# Tuning a minibinder against uracil-DNA glycosylase

The target, uracil-DNA glycosylase: MGETWLKALSPEFQKSYFTQLKKFLLAEHTSSTVYPSVDNIYSWSRLTPLDQVKVVILGQDPYHDVGQAHGLSFSVLPPTRPPPSLKNIYKQLETDFPGFKAPKTGDLSPVAKQGVLWLNTSLTVRAHKAGSHARKGWETFTTQVIRAVLQRKNANQAGVVFMAWGLPAQKTFSTIGIDQKKHLLLKSAHPSPLSAHKGFLGNGHFRKANEWLSEKYGKDAEIDWTLLK

The starting design, an 89-residue helical minibinder: EDYADFFLNDDDDDDDVDYLFDDDDDAGSPLSKLRKKIFKAAVKLSKKIVKEYKRRGASEEEIEQLGRTLHDILTKIYDKLNRIVEALQ

Here is the predicted structure of the unmutated complex.
């Protein structure tokens, strides 16, 4: 867990739901392979300090096949090729920024370090079993991650862009209640190959996010997506 | 319910995935046309499976999990078909 998040999130570790989640995860690790590895569950917190969050993107659960998940939603490390949803994210980035050229790799760490929080609602998954760790307590914890962003006391750049791709992410942010006087909430279909035609492709979210960040905080606040190589 | 909704909405659903194949460099080739036909058939089968489970009284939660499973399978089929076409050209 990254240090900037510990003060905000340490109260959660003592709650009964988190104790039950740890018991469930111990049993899963004993009987199954679990992704990502234990060291990578909180990669998002180390790469994106709490006070540096500019954009929040919420996926559902980690990739569940070998060599994929490393603790950032949608992101994969070499030699794993970008999965289909990430290819659609790259297509939209090419539309939003004519100078962007989709890389052959899928590591989103360079933009995570600039303040893009690549979060999932569930932070673990049993190998080959999509959704297998849903409703085991991760959703309560990741709600508190999002609330920590909303309640941070550093006023330097307090407003954040939220990208709600697909109905589950939209429902999560709706339930939390995003103050749209302070934050930007962008909604669209999910980048999955099965849904991207229904409004992800053409959504302009990366351009709109940089326009909003630049208007609020100046040009230097923008995310430089060309660092993805 | 996002996963279940994809498979339960059947009006123009066969055409929802046409965009995946229309921008290929080899669009219109026999191999590319076969890939599109295979994937669309897999989508149609998946929709029938979800509707049958619903008809047999599966719970809302069971249908959502089935949708997640079928979405994962279809995504893997799509990726595998693309790799096969790439390897044969």

The site consists largely of target loops. Target Pro84, Pro193 and Leu194 offer a nonpolar surface, met in the starting design by binder Phe6, Leu20, Phe39, Leu74, Thr75 and Tyr78. Polar contacts accompany it: binder His71 hydrogen-bonds to target Ser192, and binder Asp72 and Lys76 to target His64. The binder's first helix reaches target Leu167 and Pro168, while its second lies beside target His197 and Lys198.

Every structure and every effect on binding described here is computed, not measured. Each variant is compared with the baseline, the best design up to that point.

## The first helix and the periphery

For Arg35Lys, predicted binding to the target is higher, and this variant becomes the baseline. Position 35 lies in the binder's third helix, and neither positive side chain makes a lasting target contact. The binder shifts, however: its Phe6 meets target Ser195, its Leu20 meets Leu194, and its Tyr19 leaves Pro193 and His197 for Lys198, which loses its salt bridge to binder Asp16. Any benefit is presumably indirect.

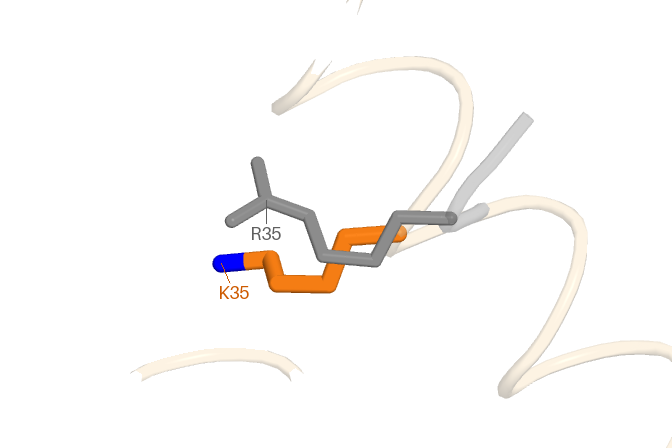
Arg35Lys, with the old side chain gray and the new one orange; target residues, blue in close-ups, are too distant to appear here. Throughout, dashed lines are the polar contacts of just the one model drawn; the description keeps to bonds found in a majority of the models.

The Asp2Glu variant is predicted to lose affinity, so the baseline stands. Binder Asp2, in the first helix, only grazes target Pro168 and Lys171. Glutamate keeps the charge but reaches farther, resting against target Leu167 and Pro168 and hydrogen-bonding to the Leu167 backbone. The binder also moves, separating its Phe6 from target Ser195 and its Val43 from Leu194. That rearrangement may cost more than the new contacts return.

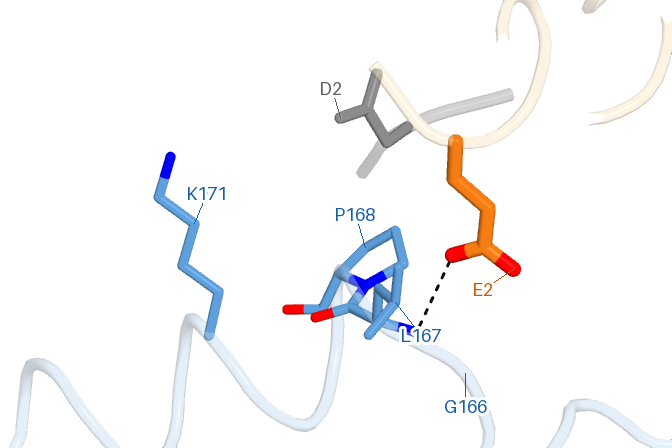
Asp2Glu beside target Gly166, Leu167, Pro168 and Lys171.

What Asp25Lys produces in the model is weaker binding, and it is dropped. This reverses a charge in an acidic binder loop, where neither residue holds on to the target. The binder shifts, with its Tyr19 returning from target Lys198 to Pro193 and His197, and its Leu20 leaving Leu194. Part of the rearrangement seen with Arg35Lys is thus undone, which may explain the loss.

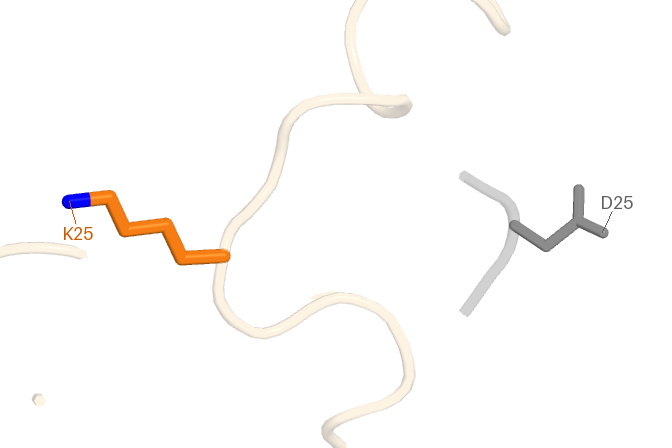
Asp25Lys, with the old binder superimposed on the new pose and no target residue near enough to show.

## The surface around target Pro193 and His197

The predicted change in binding for Tyr19Lys/Thr75Val is essentially none, and the baseline stays. In the binder's second helix, Lys19 lies against target His197, whereas tyrosine lies against Lys198. In the fourth helix, valine swaps threonine's hydroxyl for a methyl, keeping target Pro84 and adding Pro193 and Leu194. That looks like a good nonpolar match, but the contacts of binder Phe6 with target Ser195 and binder Val43 with Leu194 disappear. The effects could be small, or they could cancel.

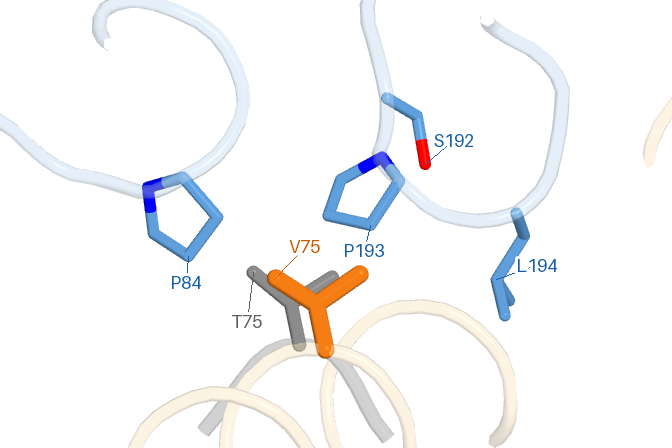
Thr75Val among target Pro84, Ser192, Pro193 and Leu194.

If Glu1Ser/Tyr19Gln/Tyr78Met is made, the binder is expected to bind far worse, and none of these replacements is kept. At the binder's N-terminus, serine gives up glutamate's contact with target Pro168. Binder Gln19 touches target His197 instead of Lys198. In the fourth helix, Tyr78 spans target Pro84 and Pro193, while methionine reaches only Pro193. Aromatic rings stack well against proline, so losing this one is a plausible cost, although the three effects cannot be separated.

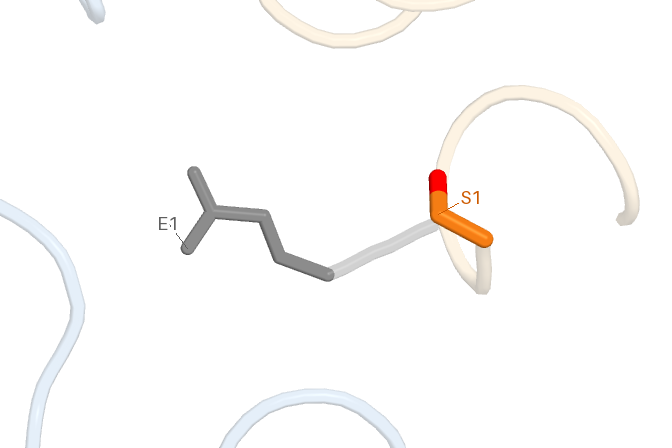
Glu1Ser, with the old binder overlaid on the new pose and no target residue within drawing range.

With Tyr19Lys/Leu20Ile, the complex is predicted to form more readily, and both replacements enter the baseline. Binder position 19 again trades target Lys198 for His197. Next door, Ile20 keeps leucine's contact with target Leu194 and also reaches His197. Among the changes elsewhere, binder Asp23 forms a salt bridge with target Lys91, and binder Arg68 meets target Ala130. Isoleucine branches closer to the backbone and may fit this surface better, but neither replacement is tested alone.

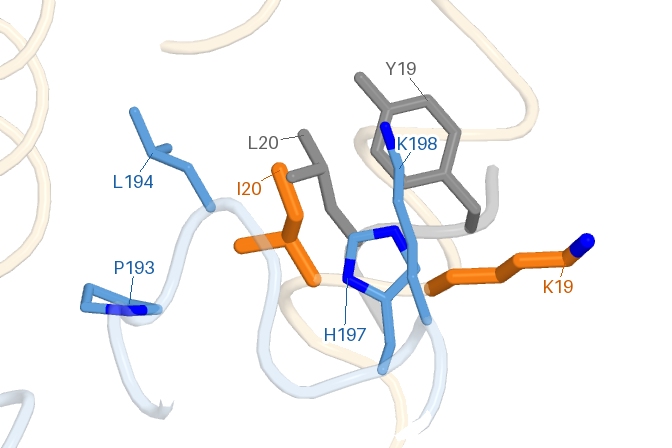
Tyr19Lys and Leu20Ile with target Pro193, Leu194, His197 and Lys198.

For Tyr3Leu/Lys19Tyr, computed binding is lower, leaving the baseline in place. Binder Tyr3, in the first helix, only brushes target Gln60, and leucine finds no stable partner. The restored Tyr19 exchanges lysine's packing against target His197 for a backbone hydrogen bond to it. Binder Ile20 loses His197, and binder Arg68 loses both target Ala130 and its salt bridge to target Asp61. These losses may outweigh a new bridge from binder Glu64 to target Arg135, and either replacement could be responsible.

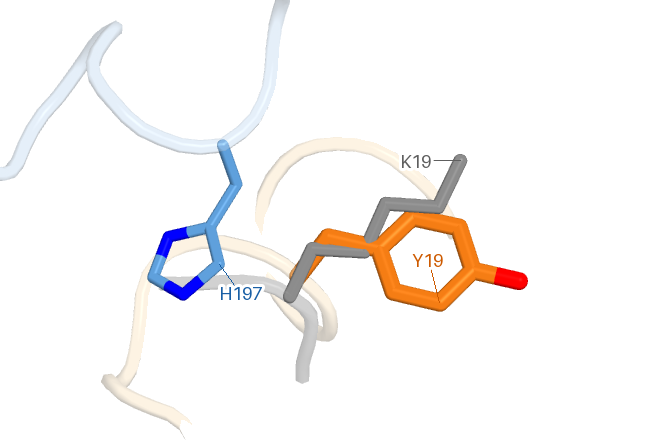
Lys19Tyr next to target His197.

## Aromatic rings at target Leu194 and Pro84

The Phe39Trp variant is expected to lose affinity and is set aside. Either ring, projecting from the binder's third helix, rests on target Leu194. With tryptophan, binder Phe6 and Phe7 gain target contacts, but binder Ile20, Glu61 and Asp72 lose their packing against target Leu194, Arg135 and Ala130, respectively. The larger ring probably disturbs the fit of the surrounding interface.

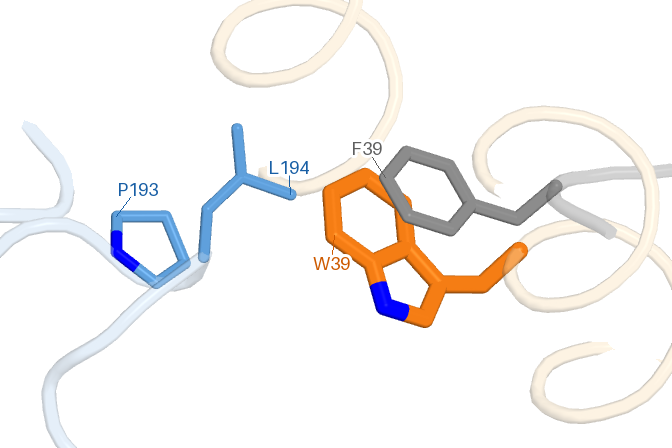
Phe39Trp beside target Pro193 and Leu194.

Tyr78Ile produces weaker predicted binding, so tyrosine stays. Like methionine earlier, isoleucine at binder position 78 keeps target Pro193 but loses Pro84. This time the replacement stands alone and no other contact changes, which is better evidence that a ring broad enough to span the prolines is useful.

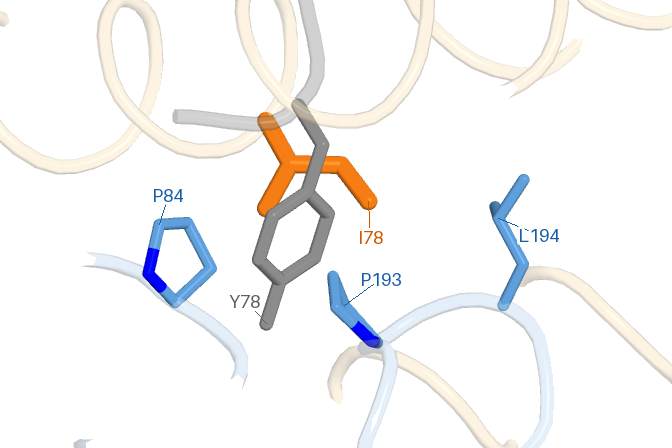
Tyr78Ile with target Pro84, Pro193 and Leu194.

## The edges at target Leu167 and Ala130

For Asp2Glu on the present baseline, the computed change in binding is negligible, and aspartate is retained. Binder Asp2 now already rests against target Leu167 and Pro168, so glutamate adds only the hydrogen bond to the Leu167 backbone. Such a bond may gain little over bonding to water. The earlier loss with this replacement comes with a shift of the whole binder, suggesting that its effect depends on context.

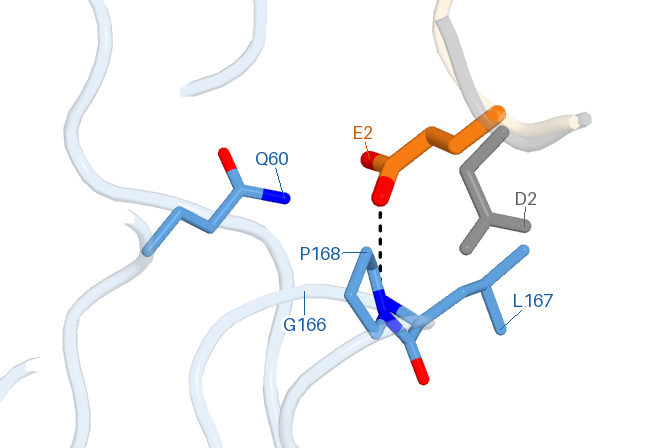
Asp2Glu near target Gln60, Gly166, Leu167 and Pro168.

If Asp2Met/Gln65Ser is made, the binder is predicted to bind about equally well, and the baseline is unchanged. Binder Met2 covers target Leu167 and Pro168, as aspartate does. In the fourth helix, the shorter Ser65 loses glutamine's hydrogen bond to the backbone of target Ala130. Both positions may be tolerant, or a better nonpolar match at one may offset the lost bond at the other.

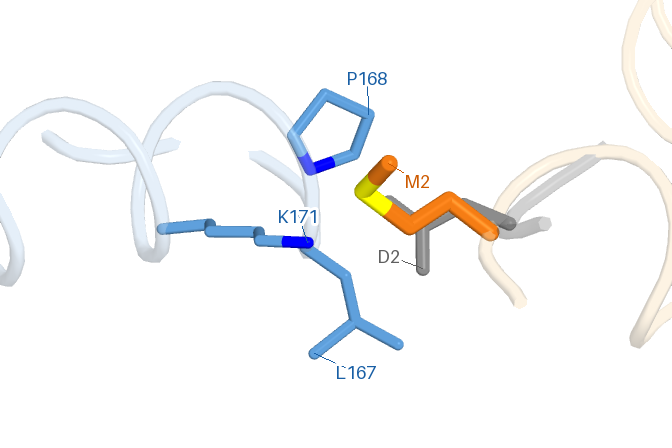
Asp2Met beside target Leu167, Pro168 and Lys171.

## The fourth helix and the binder's loops

With Thr75Ile/Lys80Leu, the modelled complex forms about as readily, and neither replacement is carried forward. Binder Thr75 now touches target Pro84 and Pro193, and isoleucine adds Leu194. Binder position 80, farther along the same helix, has no persistent target contact as either lysine or leucine. The extra nonpolar contact brings no evident net benefit in this pairing.

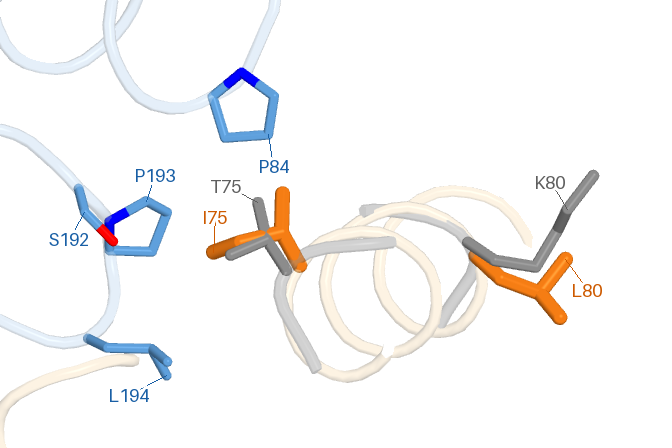
Thr75Ile and Lys80Leu, shown with target Pro84, Ser192, Pro193 and Leu194.

For Thr75Phe, predicted binding is far lower, and the variant is discarded. Phenylalanine keeps threonine's contacts with target Pro84 and Pro193 and extends to Pro83, so the contacts alone do not explain the drop. Since variants with valine or isoleucine here are tolerated, a reasonable inference is that the rigid ring is too bulky for the space.

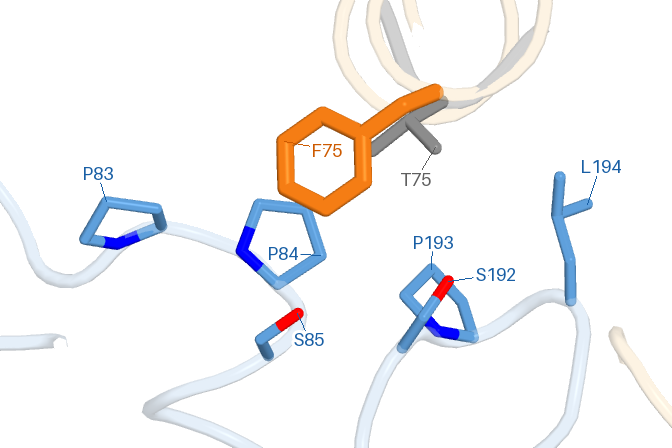
Thr75Phe among target Pro83, Pro84, Ser85, Ser192, Pro193 and Leu194.

The Asp22Gly/Ala27Pro/Thr75Val variant is predicted to gain affinity and becomes the baseline. Binder Val75 adds target Leu194 to threonine's Pro84 and Pro193 with almost no change in size, while binder Phe6 loses Leu194. Positions 22 and 27 lie in a binder loop and make no lasting target contact before or after. Glycine loosens a backbone and proline restricts it, so they may change how that loop sits. Valine suits the nonpolar surface, but its earlier pairing with Tyr19Lys is neutral, so the credit belongs to the combination.

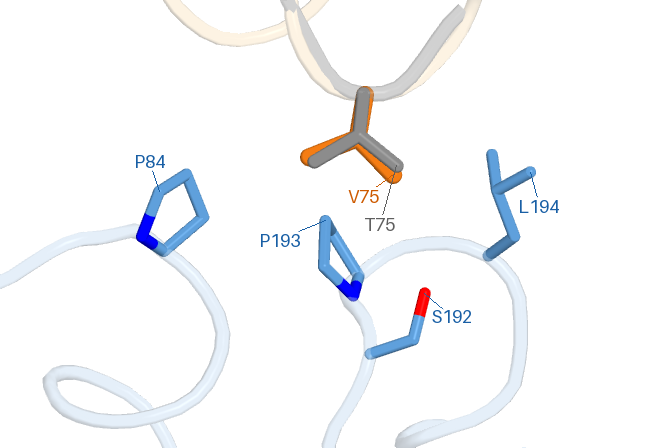
Thr75Val facing target Pro84, Ser192, Pro193 and Leu194.

What Asp11Glu produces is essentially unaltered predicted binding, and the baseline keeps aspartate. Neither residue at this binder loop position engages the target consistently. With the charge preserved, a slightly longer side chain probably changes little.

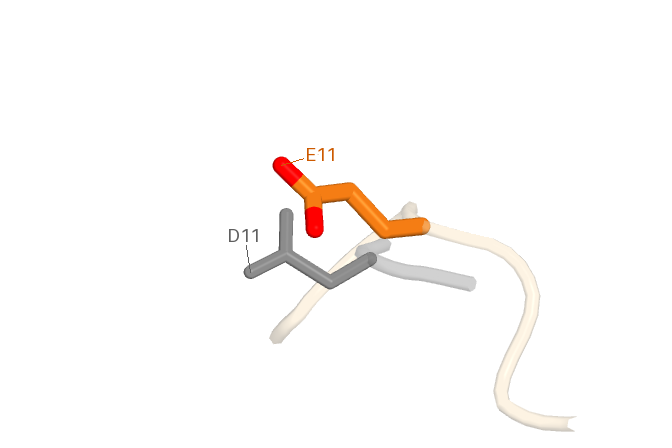
Asp11Glu, with no target residue close enough to appear.

## The whole interface

The best design carries Tyr19Lys/Leu20Ile/Asp22Gly/Ala27Pro/Arg35Lys/Thr75Val. Its predicted binding is far better than that of the starting design, and its interface is modelled with confidence.

Its sequence: EDYADFFLNDDDDDDDVDKIFGDDDDPGSPLSKLKKKIFKAAVKLSKKIVKEYKRRGASEEEIEQLGRTLHDILVKIYDKLNRIVEALQ

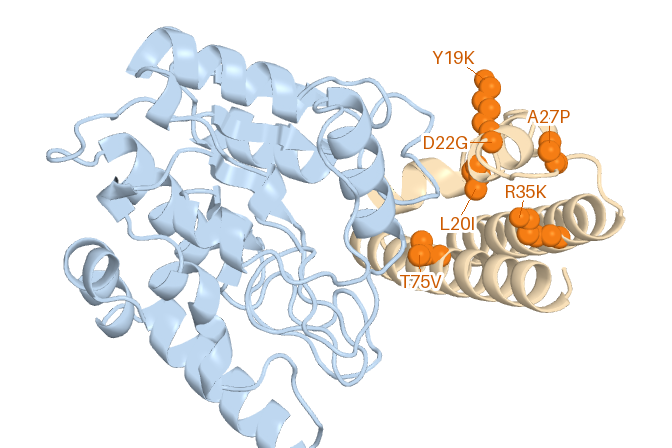
The final complex, with the target pale blue, the binder pale orange and the side chains that differ from the start as orange spheres.

The predictions favor a closely fitted nonpolar surface over target Pro84, Pro193 and Leu194. On the binder, that means an aromatic Tyr78 spanning the prolines, a compact branched residue such as valine at 75, and Phe39, Leu74 and Ile20 around Leu194. Binder Lys19 and Ile20 are favored as a pair beside target His197.

Polar partners complete the modelled interface. Binder His71 hydrogen-bonds to target Ser192, and binder Asp72 and Lys76 to target His64. Binder Arg68 and Lys76 pair with target Asp61 and Asp65, while acidic binder residues meet target Lys91, Arg135, Lys171 and Lys198. Most of these pairings are never varied, so their individual worth is unknown.

The predictions argue against bulkier rings at binder positions 39 and 75, against removing the ring at 78, and against lysine at 25. They offer no reward for lengthening residue 2. Overall, they favor side chains sized to the available space over those that simply touch more of the target.